Engineer: What is the target?

Analyst: A Replication protein A C-terminal domain-containing protein from Betaproteobacteria, possibly just one domain of it. The site spans its first helix, a loop around residue 48, and a short strand and loop leading into a later helix.

Engineer: The target sequence is: MATSDQLLNLLSRHIGKGNGIGVKQLAEQLGTPERHVRTLVSDLRDEGHAICGTPKHGYYIAATSEELTQTCEFLRNRAMLSLGLEAKLRRIPLPDLLGQLHLPT

The binder is a nanobody, numbered sequentially rather than by an antibody scheme, and it starts as: QVQLVETGGGLVQTGGSLRLSCKASGRAFELYNMGWFRQAPGKERDFVAKITGIGGTTTYADSVKGRFTISRDNASNMVYLLMNNLKPEDTAVYYCAAGPQLRALGNGPGDYDYWGQGTQVTVSS

The two are predicted to dock like this:
Amino acid sequence: MATSDQLLNLLSRHIGKGNGIGVKQLAEQLGTPERHVRTLVSDLRDEGHAICGTPKHGYYIAATSEELTQTCEFLRNRAMLSLGLEAKLRRIPLPDLLGQLHLPT
Amino acid sequence: QVQLVETGGGLVQTGGSLRLSCKASGRAFELYNMGWFRQAPGKERDFVAKITGIGGTTTYADSVKGRFTISRDNASNMVYLLMNNLKPEDTAVYYCAAGPQLRALGNGPGDYDYWGQGTQVTVSS
């Protein structure tokens, strides 16, 4: 199984939006399933590494604050989708759920 | 996963100069923000200077601006602190520190994950 160290070393060659690498190519180079690559990306982000990723541009290390902002917007949208589903299951409005978590509405 | 080793400390007269070096090994050095901190006896570890991995942006403590220069060489995995016009109050153990891009944003020691063992700088009157 590939490690987060191996993924980070590979991504160090992919700095900036124009130099991204797709998850399929990362999986092939690391000899590991794509879902494991996504797990390693999540682990590295938790450590504080600025790994950007969009379907169009693949994964890359942020070179600018704008690239980082775009990645954060993508991650926020995914989180809000999940919270929306939770709000529906709890039968409360999403703003009320966000208030309970002290999150911006 | 990142090991840091400082060298270049020593005894120097007031007004003198030293260059500290920090050799980094381990994960993708170029992706880490690097800093120098110092700790005088009986005091907390104080910020001295930092340099970002991406962009190479430098920041200095007010007490060292104009006298100290931080630089890095990613090809050799080195960070440097050139210290000019040294004063007795610069006497301390100097530490090299490293943190990921999104953690080493501030000037506090808590923003850095990896630390060297330190090198003593003593400035005599």

How does it sit?

Analyst: CDR1 lies along the first helix, CDR2 touches target I15 and A63, and CDR3 covers target G48 to A50. All structures and effects on binding here are computed, not measured.

Engineer: With that design as the reference, what does R27N/A28Y do?

Analyst: It is predicted to be strongly deleterious. Binder R27 makes salt bridges with target D5 and E47, and A28 sits against target L8. The mutant has no reliable pose. Lost charge or crowding by tyrosine could be responsible.

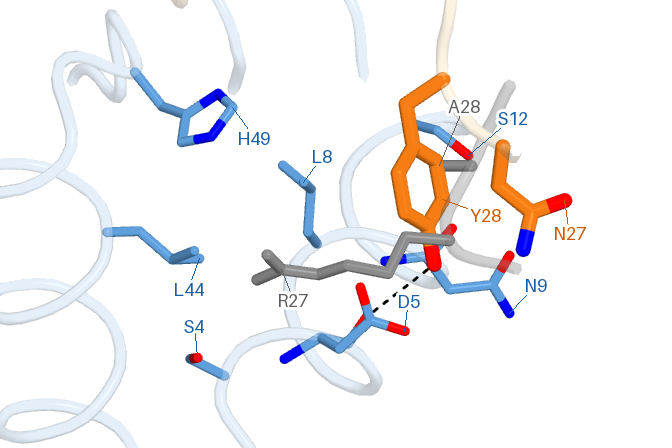
R27N/A28Y near target D5, L8 and N9, with old side chains gray, new ones orange and target residues blue. Here and below, any dashes link polar atoms that lie close in one sampled model; some don't hold up in repeat predictions, and the text doesn't count them.

Engineer: And E30L/L102I/R103E?

Analyst: The prediction is strongly deleterious, with no dependable pose. Binder E30 hydrogen-bonds to target S12, L102 pairs backbone to backbone with target G48, and R103 rests on G48. Branched isoleucine might disturb that pairing, or the new glutamate might repel target E47.

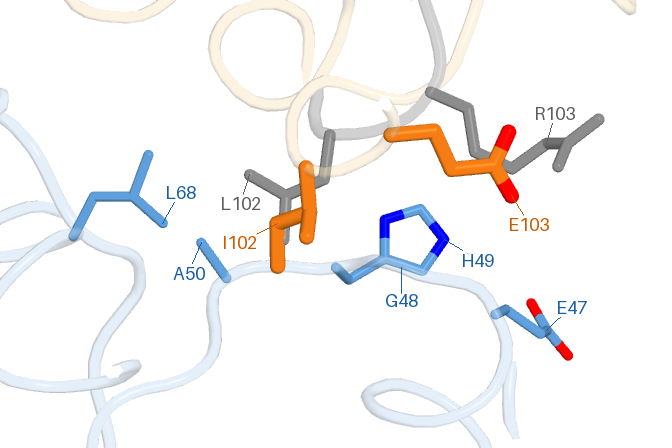
L102I and R103E beside target E47, G48, H49 and A50.

Engineer: What about L31V/I54P?

Analyst: That pair is predicted to be beneficial and becomes the reference. In CDR1, valine keeps leucine's contacts with target L8, S12 and I61 but gives up I15. In CDR2, proline covers target I15 and A63 as isoleucine does. Binder E30 loses its hydrogen bond to S12, so the contacts don't explain the gain. Proline may stiffen the loop.

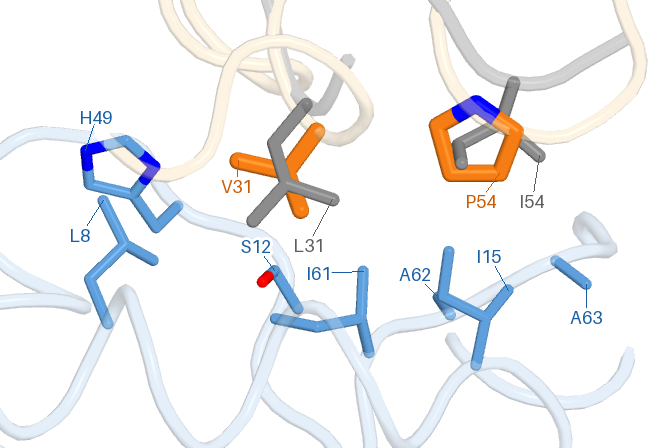
L31V and I54P among target L8, S12, I15, I61 and A63.

Engineer: How does E30I/G55E/R103K fare?

Analyst: It is predicted to be beneficial, and all three swaps carry forward. Binder G55 has no stable contact, whereas glutamate lies against target T64 and hydrogen-bonds to the S65 backbone. I30 gives up the salt bridge E30 now has with target R13 and only grazes S12 and I15, while K103 just brushes E47 and G48. The added CDR2 contact is a plausible source of the gain, though it isn't isolated.

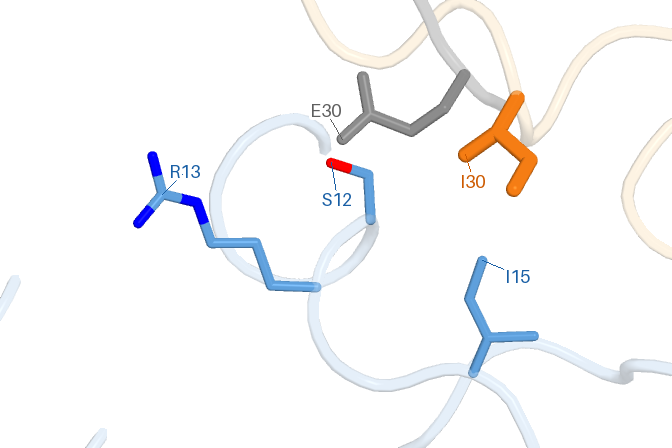
E30I beside target S12, R13 and I15.

Engineer: P100Y/L102E?

Analyst: Strongly deleterious, by prediction, and no convincing pose emerges. Binder P100 rests on target E47, G48 and H49, and L102 on G48 to A50 and L68. Tyrosine may be too large there, and glutamate would put charge on a largely nonpolar patch.

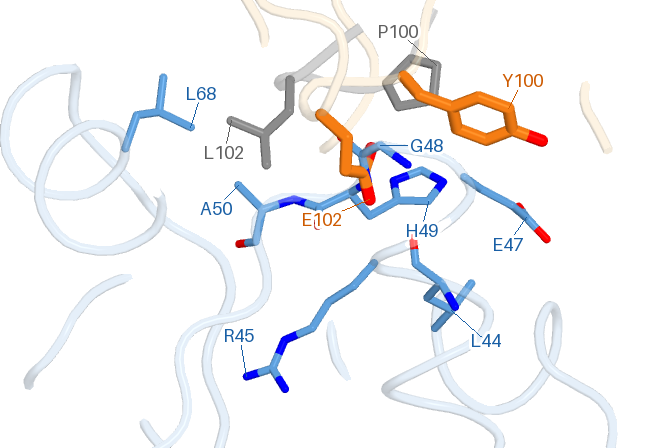
P100Y/L102E laid onto the reference pose, near target E47 to A50 and L68.

Engineer: What happens with R27E/D113N?

Analyst: The predicted effect is beneficial, so this mutant is the new reference. By now binder R27 touches only target N9. Glutamate keeps that contact and adds a salt bridge to target R13, which probably favors an acidic neighbor. At binder 113 in CDR3, asparagine drops a marginal contact with target E47, perhaps easing repulsion.

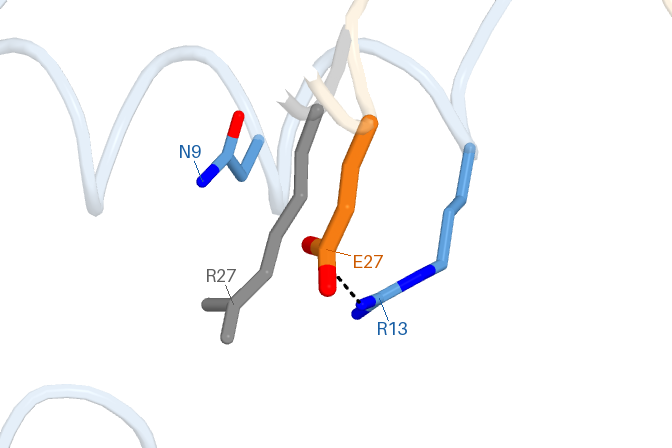
R27E beside target N9 and R13.

Engineer: And Y32F/L102Y?

Analyst: This mutant is predicted to be highly deleterious and has no trustworthy pose. Binder Y32 lies against target L8 and H49. Phenylalanine removes its hydroxyl, while tyrosine at 102 may crowd the G48 loop. Either could be the cause.

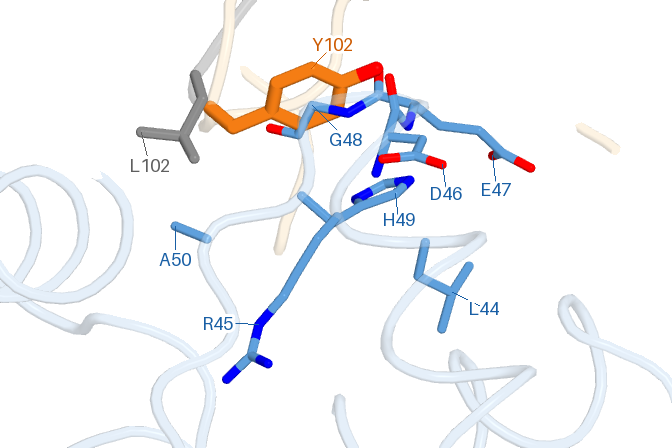
L102Y laid onto the reference pose, near target E47, G48, H49 and A50.

Engineer: What about E55S/Q101N?

Analyst: The prediction is strongly deleterious. Binder E55 hydrogen-bonds to the backbones of target A63 and S65, but serine only skims A63. Binder Q101 rests on target A50 and bonds to the A62 backbone, a bond asparagine loses. Both replacements seem too short, and a new hydrogen bond from binder Q1 to target D5 doesn't compensate.

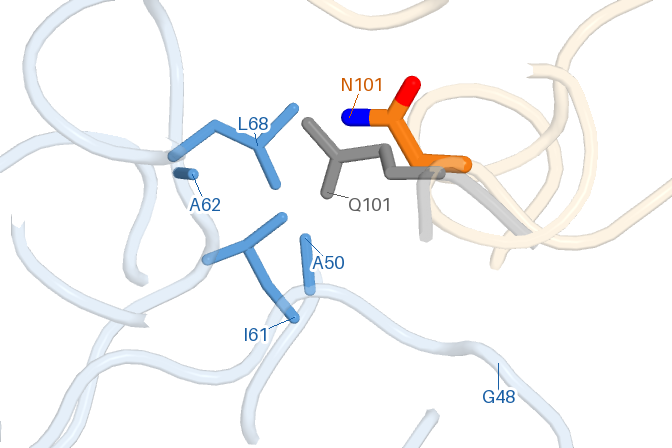
Q101N near target G48, A50 and A62.

Engineer: Y32S/L105F?

Analyst: It is expected to be severely deleterious, with no settled pose. Serine removes the ring that meets target L8 and H49, and phenylalanine enlarges a CDR3 residue that only grazes target L68. The missing ring is the likelier cause.

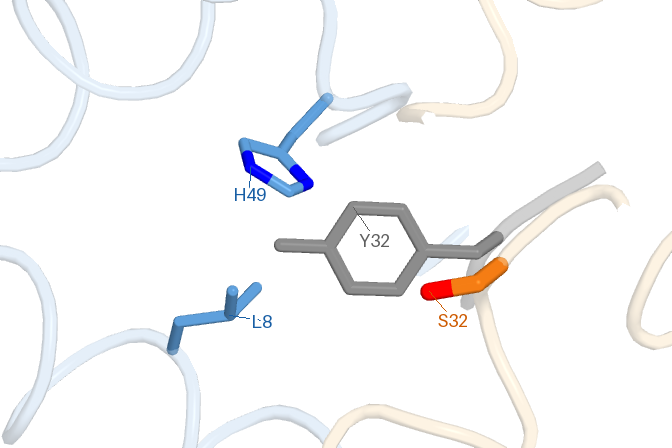
Y32S beside target L8 and H49.

Engineer: How about E27Y/P54I?

Analyst: Together they are predicted to be strongly deleterious. Tyrosine still touches target N9 but loses the R13 salt bridge. Isoleucine keeps proline's contacts with target I15 and A63, yet binder Q101 loses its bond to A62, hinting at a shifted fit.

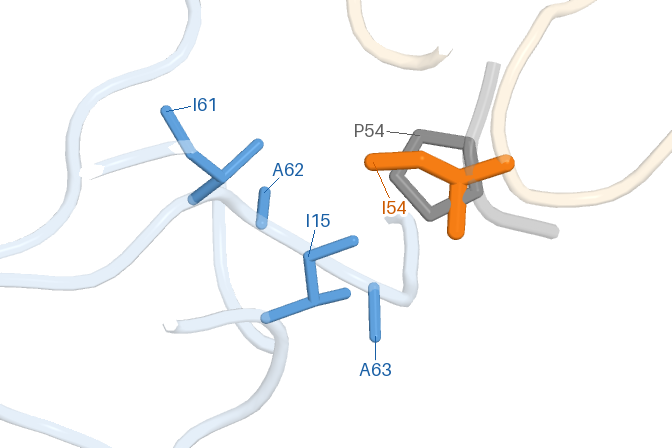
P54I near target I15, I61, A62 and A63.

Engineer: Y32L/K103R?

Analyst: A large deleterious effect is predicted. Leucine leaves target L8 and hardly reaches H49. Binder V31 shifts from target L8 to I15, and L102 loses H49. Arginine at 103 is as peripheral as lysine, which suggests the tyrosine helps seat both loops.

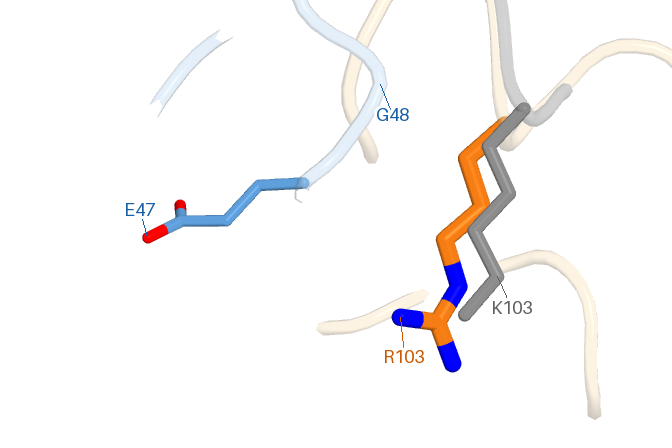
K103R beside target E47 and G48.

Engineer: What does A28V/P54I/Q101A do?

Analyst: It is predicted to be strongly deleterious. V28 adds target N9 to its L8 contact, while binder E27 loses N9. I54 slides off target I15 toward A62 and T64, and A101 has no side chain able to bond to A62. All three loops change, so the cause is unresolved.

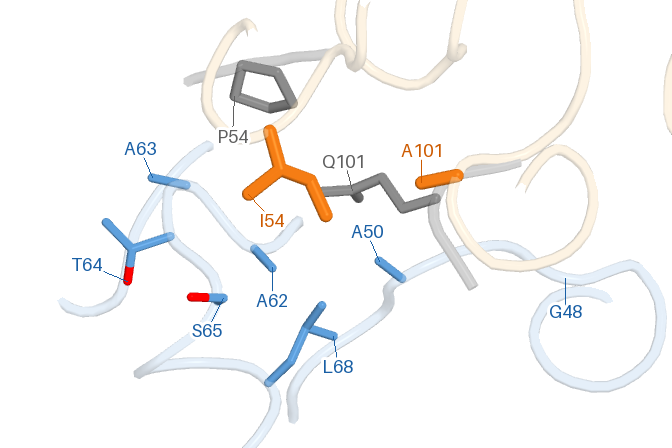
P54I and Q101A near target G48, A50 and A62 to T64.

Engineer: And P54I/Q101H?

Analyst: The predicted effect is strongly deleterious. Isoleucine gains contact with target I61, but histidine keeps only A50 and loses the A62 hydrogen bond. Extra packing apparently can't replace glutamine's reach, though losing proline may also cost something.

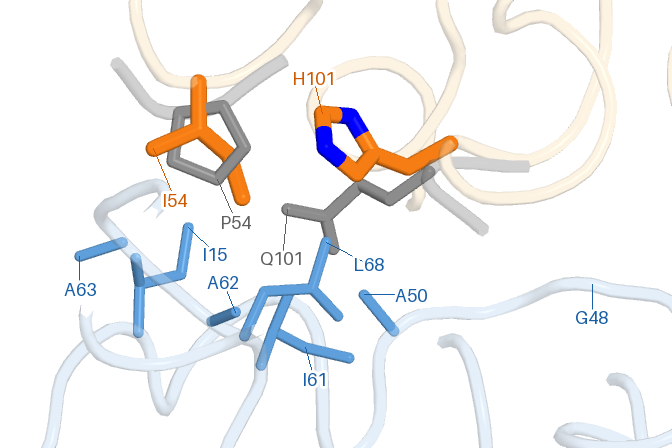
P54I/Q101H near target I15, A50, I61, A62 and A63.

Engineer: A28M/E55Y?

Analyst: That mutant is predicted to be highly deleterious. Methionine loses alanine's contact with target L8. Tyrosine rests on target A63 without glutamate's hydrogen bonds, and binder Q101 lets go of A62. Bulk seems a poor substitute at either position.

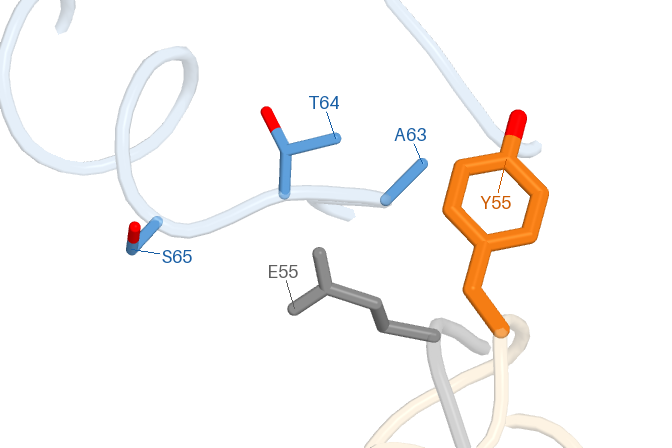
E55Y beside target A63, T64 and S65.

Engineer: What about E27R/V31S?

Analyst: The prediction is strongly deleterious. Arginine keeps target N9 but loses the R13 salt bridge. Serine hydrogen-bonds to target H49 and retains I61, yet leaves L8 and S12. Binder Q101 gains a bond to the A50 backbone and K103 settles onto E47 and G48, but these apparently don't offset the CDR1 losses.

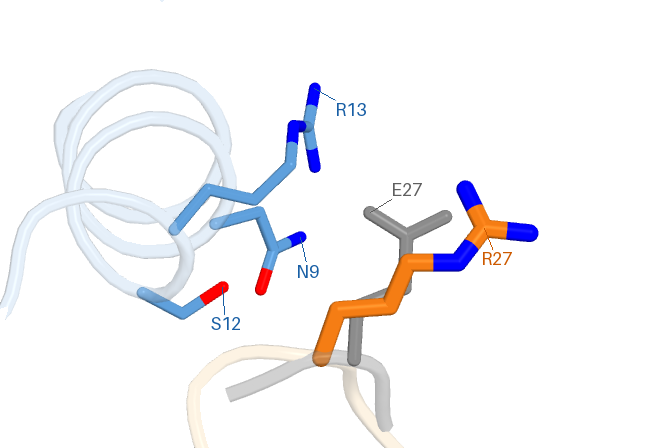
E27R near target N9, S12 and R13.

Engineer: I30M/L102V/L105F?

Analyst: It is predicted to be deleterious, though less so than the previous mutant. Methionine keeps isoleucine's contact with target I15. Valine preserves the G48 backbone bond but loses H49, and F105 makes no lasting contact. Valine may be too short to cover the loop.

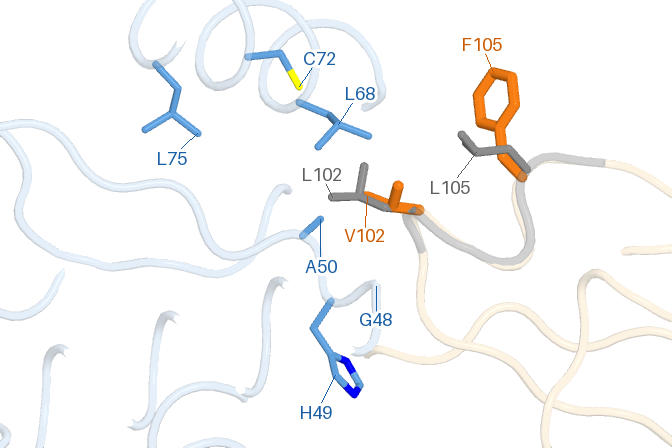
L102V and L105F near target G48 to A50, L68, C72 and L75.

Engineer: How does E27N/L102H fare?

Analyst: Strongly deleterious is the prediction. Neutral asparagine touches target N9 but can't form the R13 salt bridge. Histidine keeps the G48 backbone bond but, like valine, loses target H49.

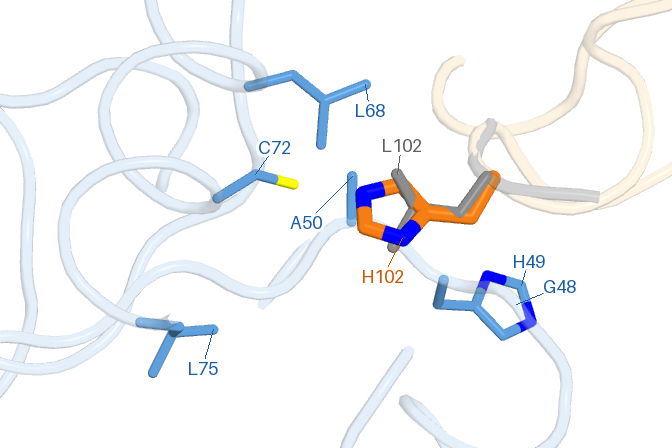
L102H near target G48, H49, A50 and L68.

Engineer: And Q101F/L102F?

Analyst: The pair is predicted to be strongly deleterious. F101 trades target A50 and the A62 hydrogen bond for contact with L68. F102 keeps the G48 bond and reaches target C72, but it too loses H49. More hydrophobic surface seems no substitute for the original fit.

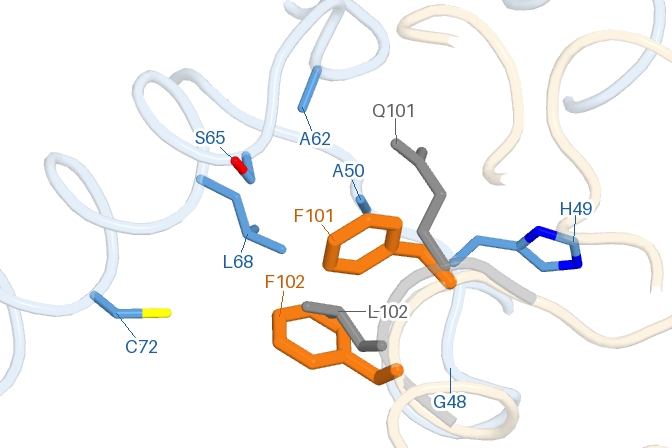
Q101F/L102F near target H49, A50, A62, L68 and C72.

Engineer: Which design is best overall?

Analyst: The one carrying R27E/E30I/L31V/I54P/G55E/R103K/D113N. It is predicted to be far better than the start, with a confidently modelled interface: QVQLVETGGGLVQTGGSLRLSCKASGEAFIVYNMGWFRQAPGKERDFVAKITGPEGTTTYADSVKGRFTISRDNASNMVYLLMNNLKPEDTAVYYCAAGPQLKALGNGPGDYNYWGQGTQVTVSS

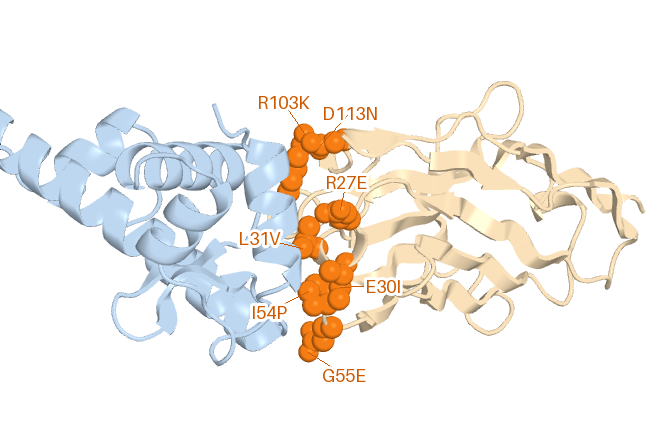
The final complex, with the target pale blue, the binder pale orange and side chains that differ from the start as orange spheres.

Engineer: So what does this target want from a binder?

Analyst: Every mutant combines swaps, so single-position preferences are inferences. In CDR1, the predictions favor an acid at 27 facing target R13, small alanine at 28 against L8, aliphatic residues at 30 and 31 for I15, L8 and I61, and tyrosine at 32 spanning L8 and H49.

In CDR2, they favor proline at 54 over target I15 and A63, and glutamate at 55 bonding to the backbone of A63 and S65. In CDR3, they favor proline at 100 on the G48 loop, glutamine at 101 reaching the A62 backbone, and leucine at 102, which pairs with G48 while covering H49, A50 and L68.

They disfavor bulk at 28 and 100, short or aromatic replacements at 55 and 101, and losing the acid at 27, the tyrosine at 32 or the leucine at 102.